The starting design is an antibody Fv set against the sulfur carrier protein ThiS from Chlorobiaceae, with loops from both chains gathered around the target's last strand and glycine-rich tail. All structures and binding changes described here are computed predictions, not experimental observations.

Target sequence: MICITLNGEKREFPSGSSVADLLKLECAALQKVAVVVNENIVRADERASVMLQDNDQVEILVFAGGG

Starting design: VH: QVQLVQSGAEVKKPGASVKVSCKASGYISTTSDIHWVRQAPGQRLEWMGWILLYSGRTRYSQKFQDRVTITRDTSTTTAYMELSSLRSEDTAVYYCALYERGDNDEIKAIWGQGTMVTVSS VL: DIVMTQSPDSLAVSLGERATINCKSSQSLDSGYDDDYLLAWYQQKPGQPPNLLIYWGSTRASGVPDRFSGSGSGTDFTLTISSLQAEDVAVYYCHQYYGLTATFGGGTKVEIK

Co-folded model of the target and the binder:
Amino acid sequence: MICITLNGEKREFPSGSSVADLLKLECAALQKVAVVVNENIVRADERASVMLQDNDQVEILVFAGGG
Amino acid sequence: QVQLVQSGAEVKKPGASVKVSCKASGYISTTSDIHWVRQAPGQRLEWMGWILLYSGRTRYSQKFQDRVTITRDTSTTTAYMELSSLRSEDTAVYYCALYERGDNDEIKAIWGQGTMVTVSS
Amino acid sequence: DIVMTQSPDSLAVSLGERATINCKSSQSLDSGYDDDYLLAWYQQKPGQPPNLLIYWGSTRASGVPDRFSGSGSGTDFTLTISSLQAEDVAVYYCHQYYGLTATFGGGTKVEIK
């Protein structure tokens, strides 16, 4: 298990979880969000290949760009 | 339905600071962000910055980043915008705005009523 | 910050006629999602806060009449009012929200001819 901060709250995920996996679990009903990991935008086409790491700071933004 | 209520009008002298509040009522999600936008009389809208209300993370426009500080209080669901070293050209209406996803993932924009800040000698 | 340039600065249109407002960005606003751009259009009437009309470049916000449409791609965007009504007299702003910051265009004042 890894521990990340998601929009200011601590969350646990299996080791090897991608940004895409996070969105599937947390935002299944939301479309077209911006995702920031440690101040870096993770675009939609790279989310399956970017892996979450322990202590990552993740923000999901509703009306921000970079998606 | 979410509503944004801002603090009242302010009159300030050059060199002072102003802190405008924006209280959100209703349900606020962890993805909610509050934007600050100003408009001088007869002028265009200017985006100043935003804050993710739950985490406190901020972003600022390059024009204002040296003078603006945006903060929040999660216990009252209130955002604050403080602008320092005021000049007469900072006379404007200051708005807060919140974006949220509604049914069918559509975006709704909610704006506060605006706060007039007048900077005069 | 991305510079947004609107044209014209003002526009007078007869009731029932088409109004066209252009907006150009200094950088591409491609969202990475199909056919969506990180560009919004706002309507603002005197003494009121702005009202969101269009987001994602072409998606009408809830409650916005069908006569409003957004189009364009890349750096060039257009707001069209297909049949101008009296209540459409306002200032219109394009607004980019690409990346983590935002900017507004200079505005276009629309009046009845």

Binder residues carry H: for the heavy chain or L: for the light chain, and target residues have no prefix. Numbering runs sequentially along each chain rather than following an antibody scheme.

In CDR-H2, H:W50 and H:L52 rest on L61, while H:R57 and H:R59 form salt bridges with E39 and E59. CDR-H1 meets N7 and I60, and H:R101 in CDR-H3 hydrogen-bonds to the backbone of Q31, K32 and V62. The target's F63 sits between the chains, among H:Y99, H:I107, L:H95 and L:Y97. The light chain also surrounds K32 and makes backbone hydrogen bonds to the tail. Each variant is built on and compared with the working design, meaning the best one so far.

With H:R59L+H:R101Y, computed binding goes down. The variant cannot be placed reliably on the target, so only its former contacts are known. Leucine cannot keep the salt bridges of H:R59, and tyrosine is a poor substitute for an arginine that donates hydrogen bonds to backbone carbonyls. Either loss could be responsible.

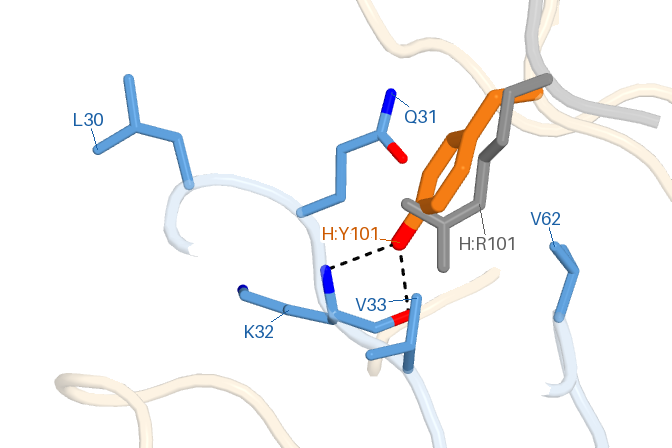
H:R101Y near L30, Q31, K32 and V62, with the old side chain gray, the new one orange and target residues blue, as in all close-ups. Here and below, any dashes link polar atoms that lie close in one sampled model; the text counts only contacts that most of the models share.

H:S55G+L:Y33L leaves predicted binding about the same. Glycine in CDR-H2 gives up most of the contact with N7. In CDR-L1, leucine lies against Q31 and K32 but lacks the tyrosine's hydrogen bonds to R47 and the V33 backbone, which suggests that these bonds are dispensable or compensated. The starting design is retained.

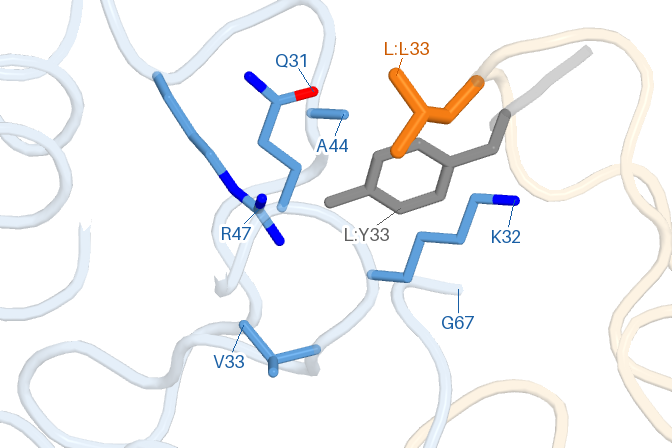
L:Y33L among Q31, K32, V33, A44 and R47.

H:T31I+H:R57S+H:E100L is predicted to boost binding. Isoleucine in CDR-H1 keeps the threonine's contact with I60 and adds L30, a sensible match of nonpolar surfaces. Serine replaces the salt bridges of H:R57 with a hydrogen bond to E59, while H:100 in CDR-H3 only grazes V62 before and after. The unmutated H:D33 now touches L61 and V62 and bonds to the V62 backbone. No single mutation can be credited, and all three enter the working design.

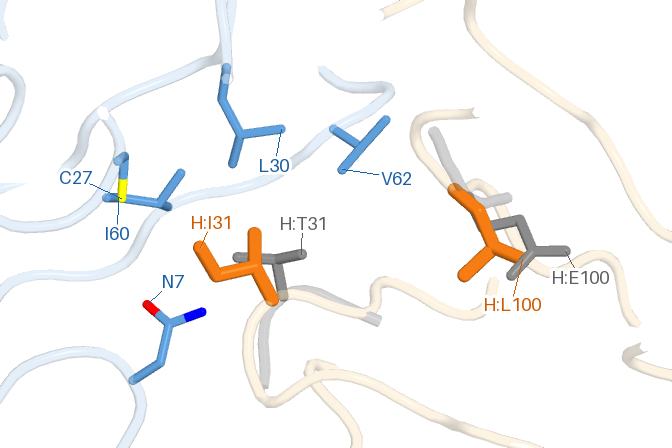
H:T31I and H:E100L with L30, I60 and V62.

The single mutation H:Y54E is predicted to diminish binding. This CDR-H2 tyrosine only brushes N7, and the variant has no dependable placement, so contacts do not explain the result. One possibility is that glutamate is unwelcome near a surface already bearing E9 and E59.

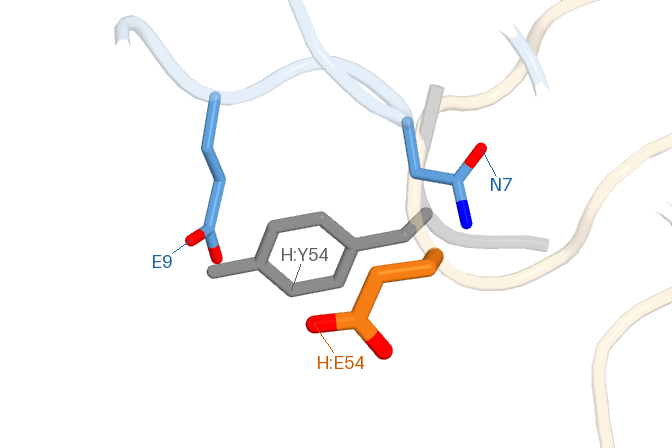
H:Y54E beside N7 and E9.

For H:S55Q+H:R59A+H:D105F, computed binding goes down sharply. In the working design, H:S55 touches N7 and hydrogen-bonds to E59, H:R59 only skims V36 and E39, and H:D105 in CDR-H3 rests on A29. The new arrangement is uncertain. Bulkier residues replacing serine and aspartate may crowd the interface, though the loss of arginine's charge could also matter.

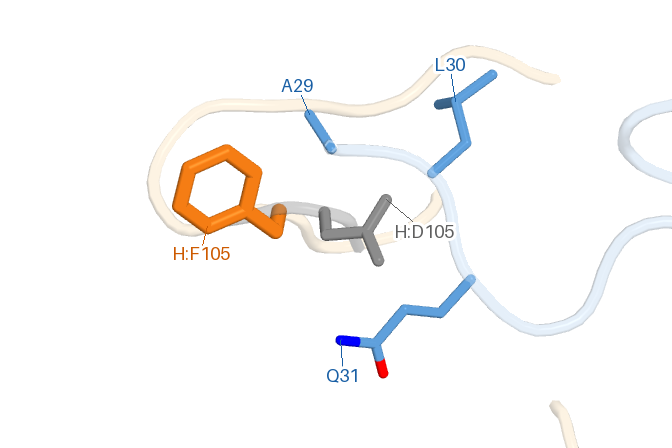
H:D105F near A29, L30 and Q31, with the variant laid onto the earlier design's pose.

H:D105V+L:Y55L is predicted to be damaging. Valine preserves the contact with A29, and leucine at framework position L:55 reaches F63, where tyrosine had no lasting target contact. Elsewhere, however, H:I31 loses L30 and H:I107 loses F63. The new contact may come at the expense of better existing packing.

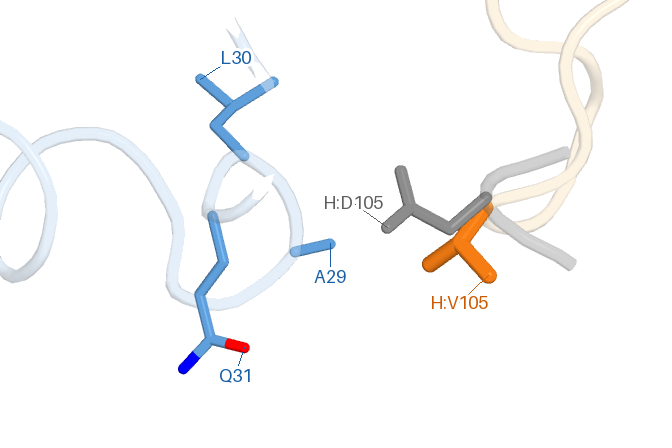
H:D105V alongside A29, L30 and Q31.

Combining H:L52W+H:Y54N+L:G99N lowers computed binding, and no trustworthy complex emerges. Tryptophan may be too large for the space H:L52 fills against E59 and L61. Asparagine in CDR-L3 might disturb the backbone hydrogen bond from L:G99 to G65, and H:Y54 is again removed from beside N7. These effects cannot be separated.

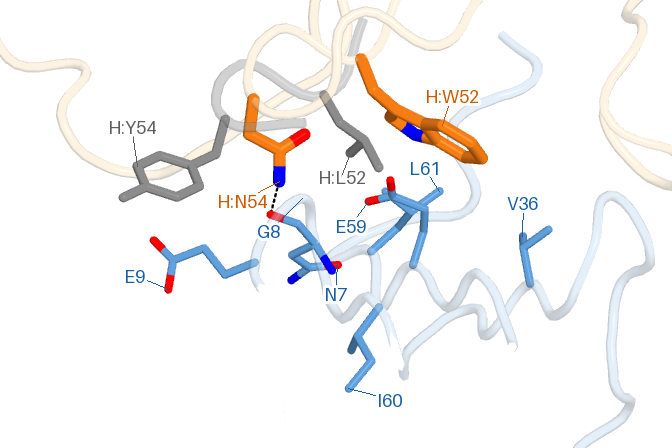
H:L52W and H:Y54N with N7, E59, I60 and L61.

H:W50D+H:Y99L is predicted to diminish binding greatly. It removes both the tryptophan covering L61 and the CDR-H3 tyrosine lying against V62 and F63. Although the resulting geometry is unresolved, a likely cost is the loss of broad aromatic surfaces over this hydrophobic stretch, along with a new charge beside leucine.

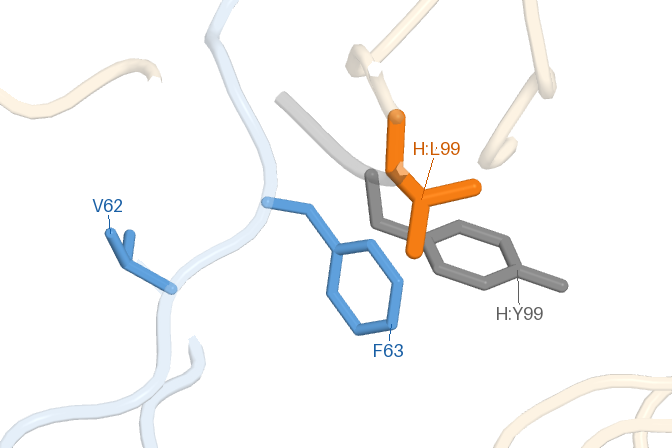
H:Y99L next to V62 and F63.

With H:Y99P+L:S31L, predicted binding falls, and the variant's position on the target is unclear. Proline takes away the ring against V62 and F63 and restricts the CDR-H3 backbone. L:S31 in CDR-L1 has only glancing contact with R43, A44 and G67, but leucine may suit that largely polar neighborhood poorly.

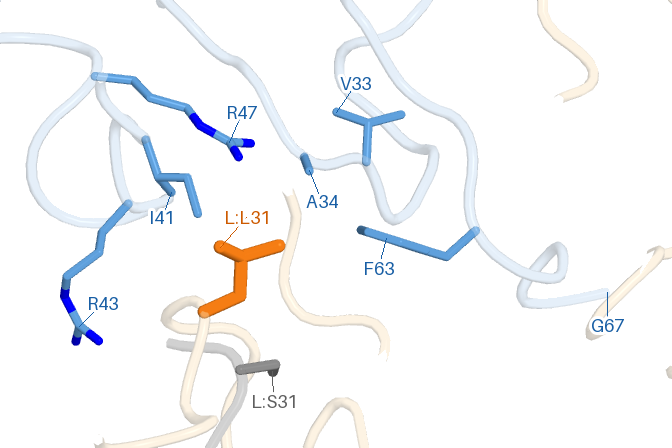
L:S31L in the vicinity of R43, A44 and G67.

H:Y99R on its own is predicted to be damaging. Its new contacts cannot be assigned, but this time the effect belongs to one position. Arginine is large, yet flexible and charged, so V62 and F63 appear to prefer an aromatic face to bulk alone.

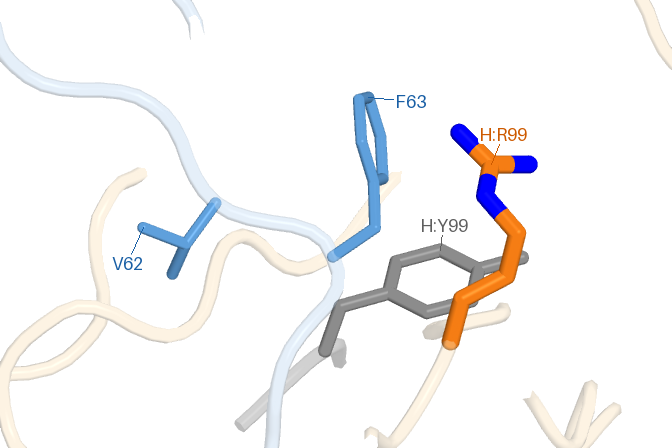
H:Y99R with V62 and F63.

L:Y97P sends computed binding down steeply. This CDR-L3 tyrosine lies against F63 and A64 while its backbone hydrogen-bonds to G65. No reliable structure is available for the variant, but proline lacks both an aromatic ring and a backbone NH, and could spoil the packing and the loop's alignment with the tail together.

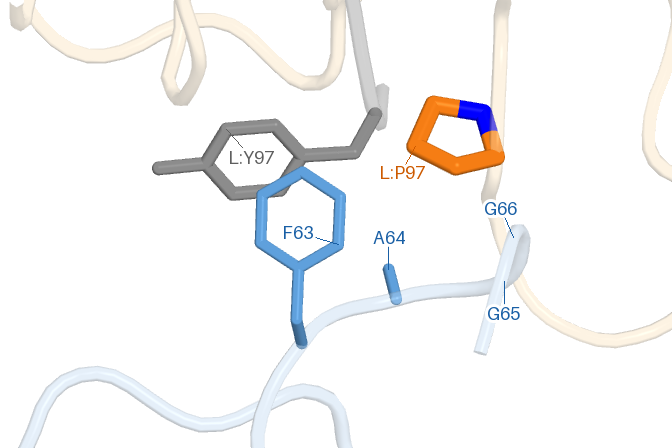
L:Y97P beside F63, A64, G65 and G66.

H:T30K+H:Y99V is predicted to diminish binding. Lysine in CDR-H1 trades a backbone hydrogen bond to N7 for a salt bridge with E9, and valine touches A64 instead of V62 and F63. The binder shifts, gaining contacts at V62 and G65 while H:D33 loses its hold on L61 and V62. The gains apparently fail to repay the disruption at the center.

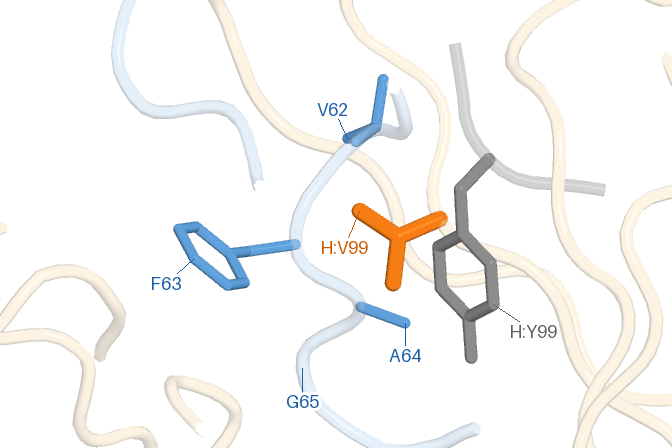
H:Y99V along V62, F63, A64 and G65.

With L:S31D, computed binding goes up. Serine lightly touches R43, A44 and G67, whereas aspartate just grazes G66, and L:Y98 loses a hydrogen bond to R43. These contacts do not account for the gain. Longer-range attraction to basic residues such as K32 and R43 is one possibility. The mutation joins the working design.

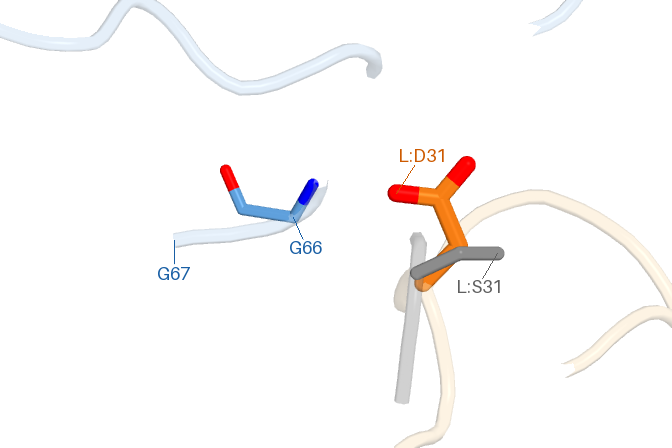
L:S31D near G66 and G67.

H:T30Y+L:Y97M reduces predicted binding. Tyrosine at H:30 retains the backbone bond to N7 and leans on L6 and N7 instead of E9. Methionine still covers F63 and A64, but the backbone bond to G65 disappears. That loss is a plausible cause, consistent with L:Y97P, although the heavy-chain mutation may contribute.

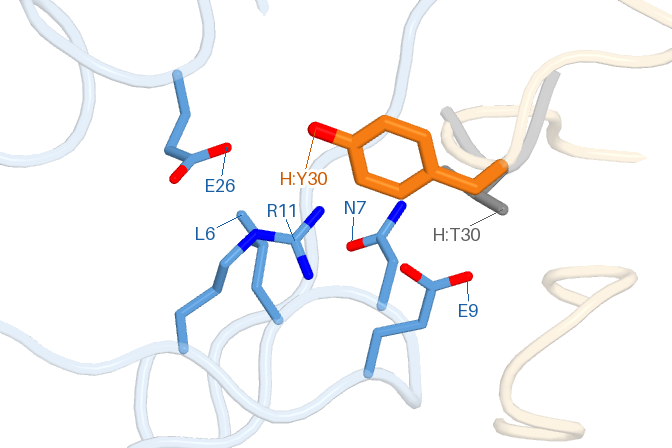
H:T30Y with L6, N7 and E9.

L:G99S+L:A102S, both in CDR-L3, is predicted to be strongly advantageous. Locally there is little to explain this: L:99 loses its backbone bond to G65 and now only skims it, and L:102 has no persistent target contact in either form. Across the interface, however, H:I31 gains packing and a backbone hydrogen bond with V62, and H:D33 moves its packing from V62 to F63. Meanwhile H:S57 loses its bond to E59, and L:L38 leaves G65. The serines may act indirectly, letting the heavy chain sit better along the target. Both are carried forward.

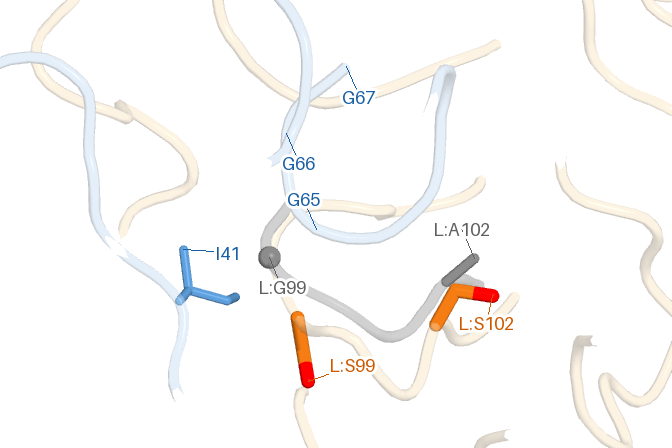
L:G99S and L:A102S with I41, G65, G66 and G67.

For H:S57G+H:R101H, the predicted damage is severe. Glycine nearly abandons E59. Histidine still touches V62 and bonds to the K32 backbone, but loses the arginine's bonds to Q31 and V62 and its contact with L30. Despite some new packing elsewhere, H:T30 and H:I31 also lose their backbone bonds to the target. Histidine probably lacks the reach to bridge this site, though its effect is not isolated.

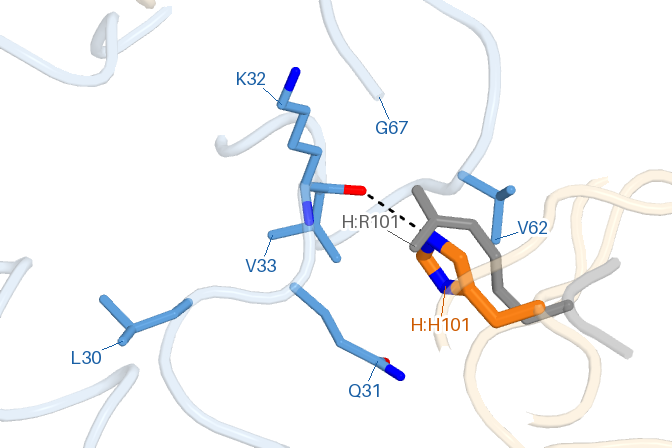
H:R101H among L30, Q31, K32 and V62.

H:I31N is predicted to be tolerated, with binding essentially unchanged. Like isoleucine, asparagine lies against I60 and V62 and keeps the backbone hydrogen bond to V62. At this stage, backbone placement seems to matter more here than side-chain hydrophobicity. The working design keeps isoleucine.

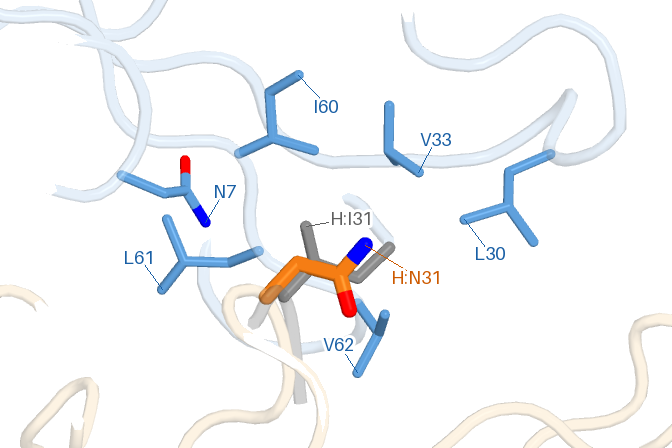
H:I31N beside I60, L61 and V62.

With H:D33L+H:D105F, computed binding goes down. H:D33 in CDR-H1 hydrogen-bonds to the backbone of V62, F63 and A64, whereas leucine merely touches L61 and A64. Phenylalanine at H:105 stays against Q31 but loses the bond to its backbone and the contact with L30. New polar contacts, including one from H:H35 to the F63 backbone, seem not to replace what the aspartates supply. Either mutation may be at fault.

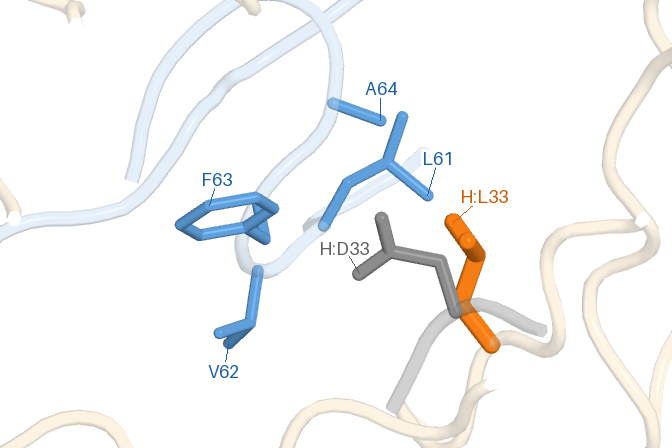
H:D33L along L61, V62, F63 and A64.

The best design overall is H:T31I+H:R57S+H:E100L+L:S31D+L:G99S+L:A102S. It is predicted to bind far better than the starting design, and its interface is modelled with confidence.

Final design: VH: QVQLVQSGAEVKKPGASVKVSCKASGYISTISDIHWVRQAPGQRLEWMGWILLYSGSTRYSQKFQDRVTITRDTSTTTAYMELSSLRSEDTAVYYCALYLRGDNDEIKAIWGQGTMVTVSS VL: DIVMTQSPDSLAVSLGERATINCKSSQSLDDGYDDDYLLAWYQQKPGQPPNLLIYWGSTRASGVPDRFSGSGSGTDFTLTISSLQAEDVAVYYCHQYYSLTSTFGGGTKVEIK

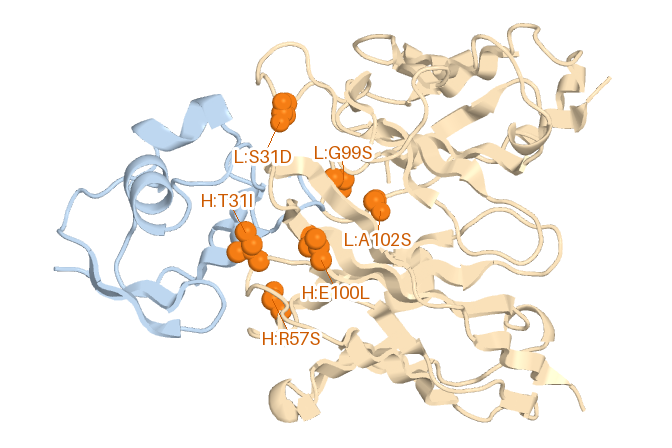
The whole final complex, with the target pale blue, the binder pale orange and the side chains that differ from the start as orange spheres.

The predictions favor a binder that covers the hydrophobic stretch from L61 to A64 while satisfying the target's exposed backbone. H:W50 and H:L52 supply nonpolar surface over L61, and H:Y99 and L:Y97 place aromatic rings against F63, supported by H:I107 and L:H95. Single mutations give the clearest case for keeping those tyrosines. Evidence from combined mutations points to a long hydrogen-bond donor, arginine, at H:101 and to short acceptors, aspartates, at H:33 and H:105. Backbone pairing of H:31 with V62 and of L:97 with the tail also appears worth preserving.

Around this core, the predictions favor aspartate at L:31, the serine pair at L:99 and L:102, and serine at H:57 together with its accompanying heavy-chain mutations, while H:31 accepts isoleucine or asparagine. They argue against proline or a charged replacement at H:99, proline at L:97, glutamate at H:54, and combinations that trade backbone-binding polar groups for hydrophobic bulk. An extra salt bridge or nonpolar contact is not expected to help if it unsettles the fit around V62 and F63.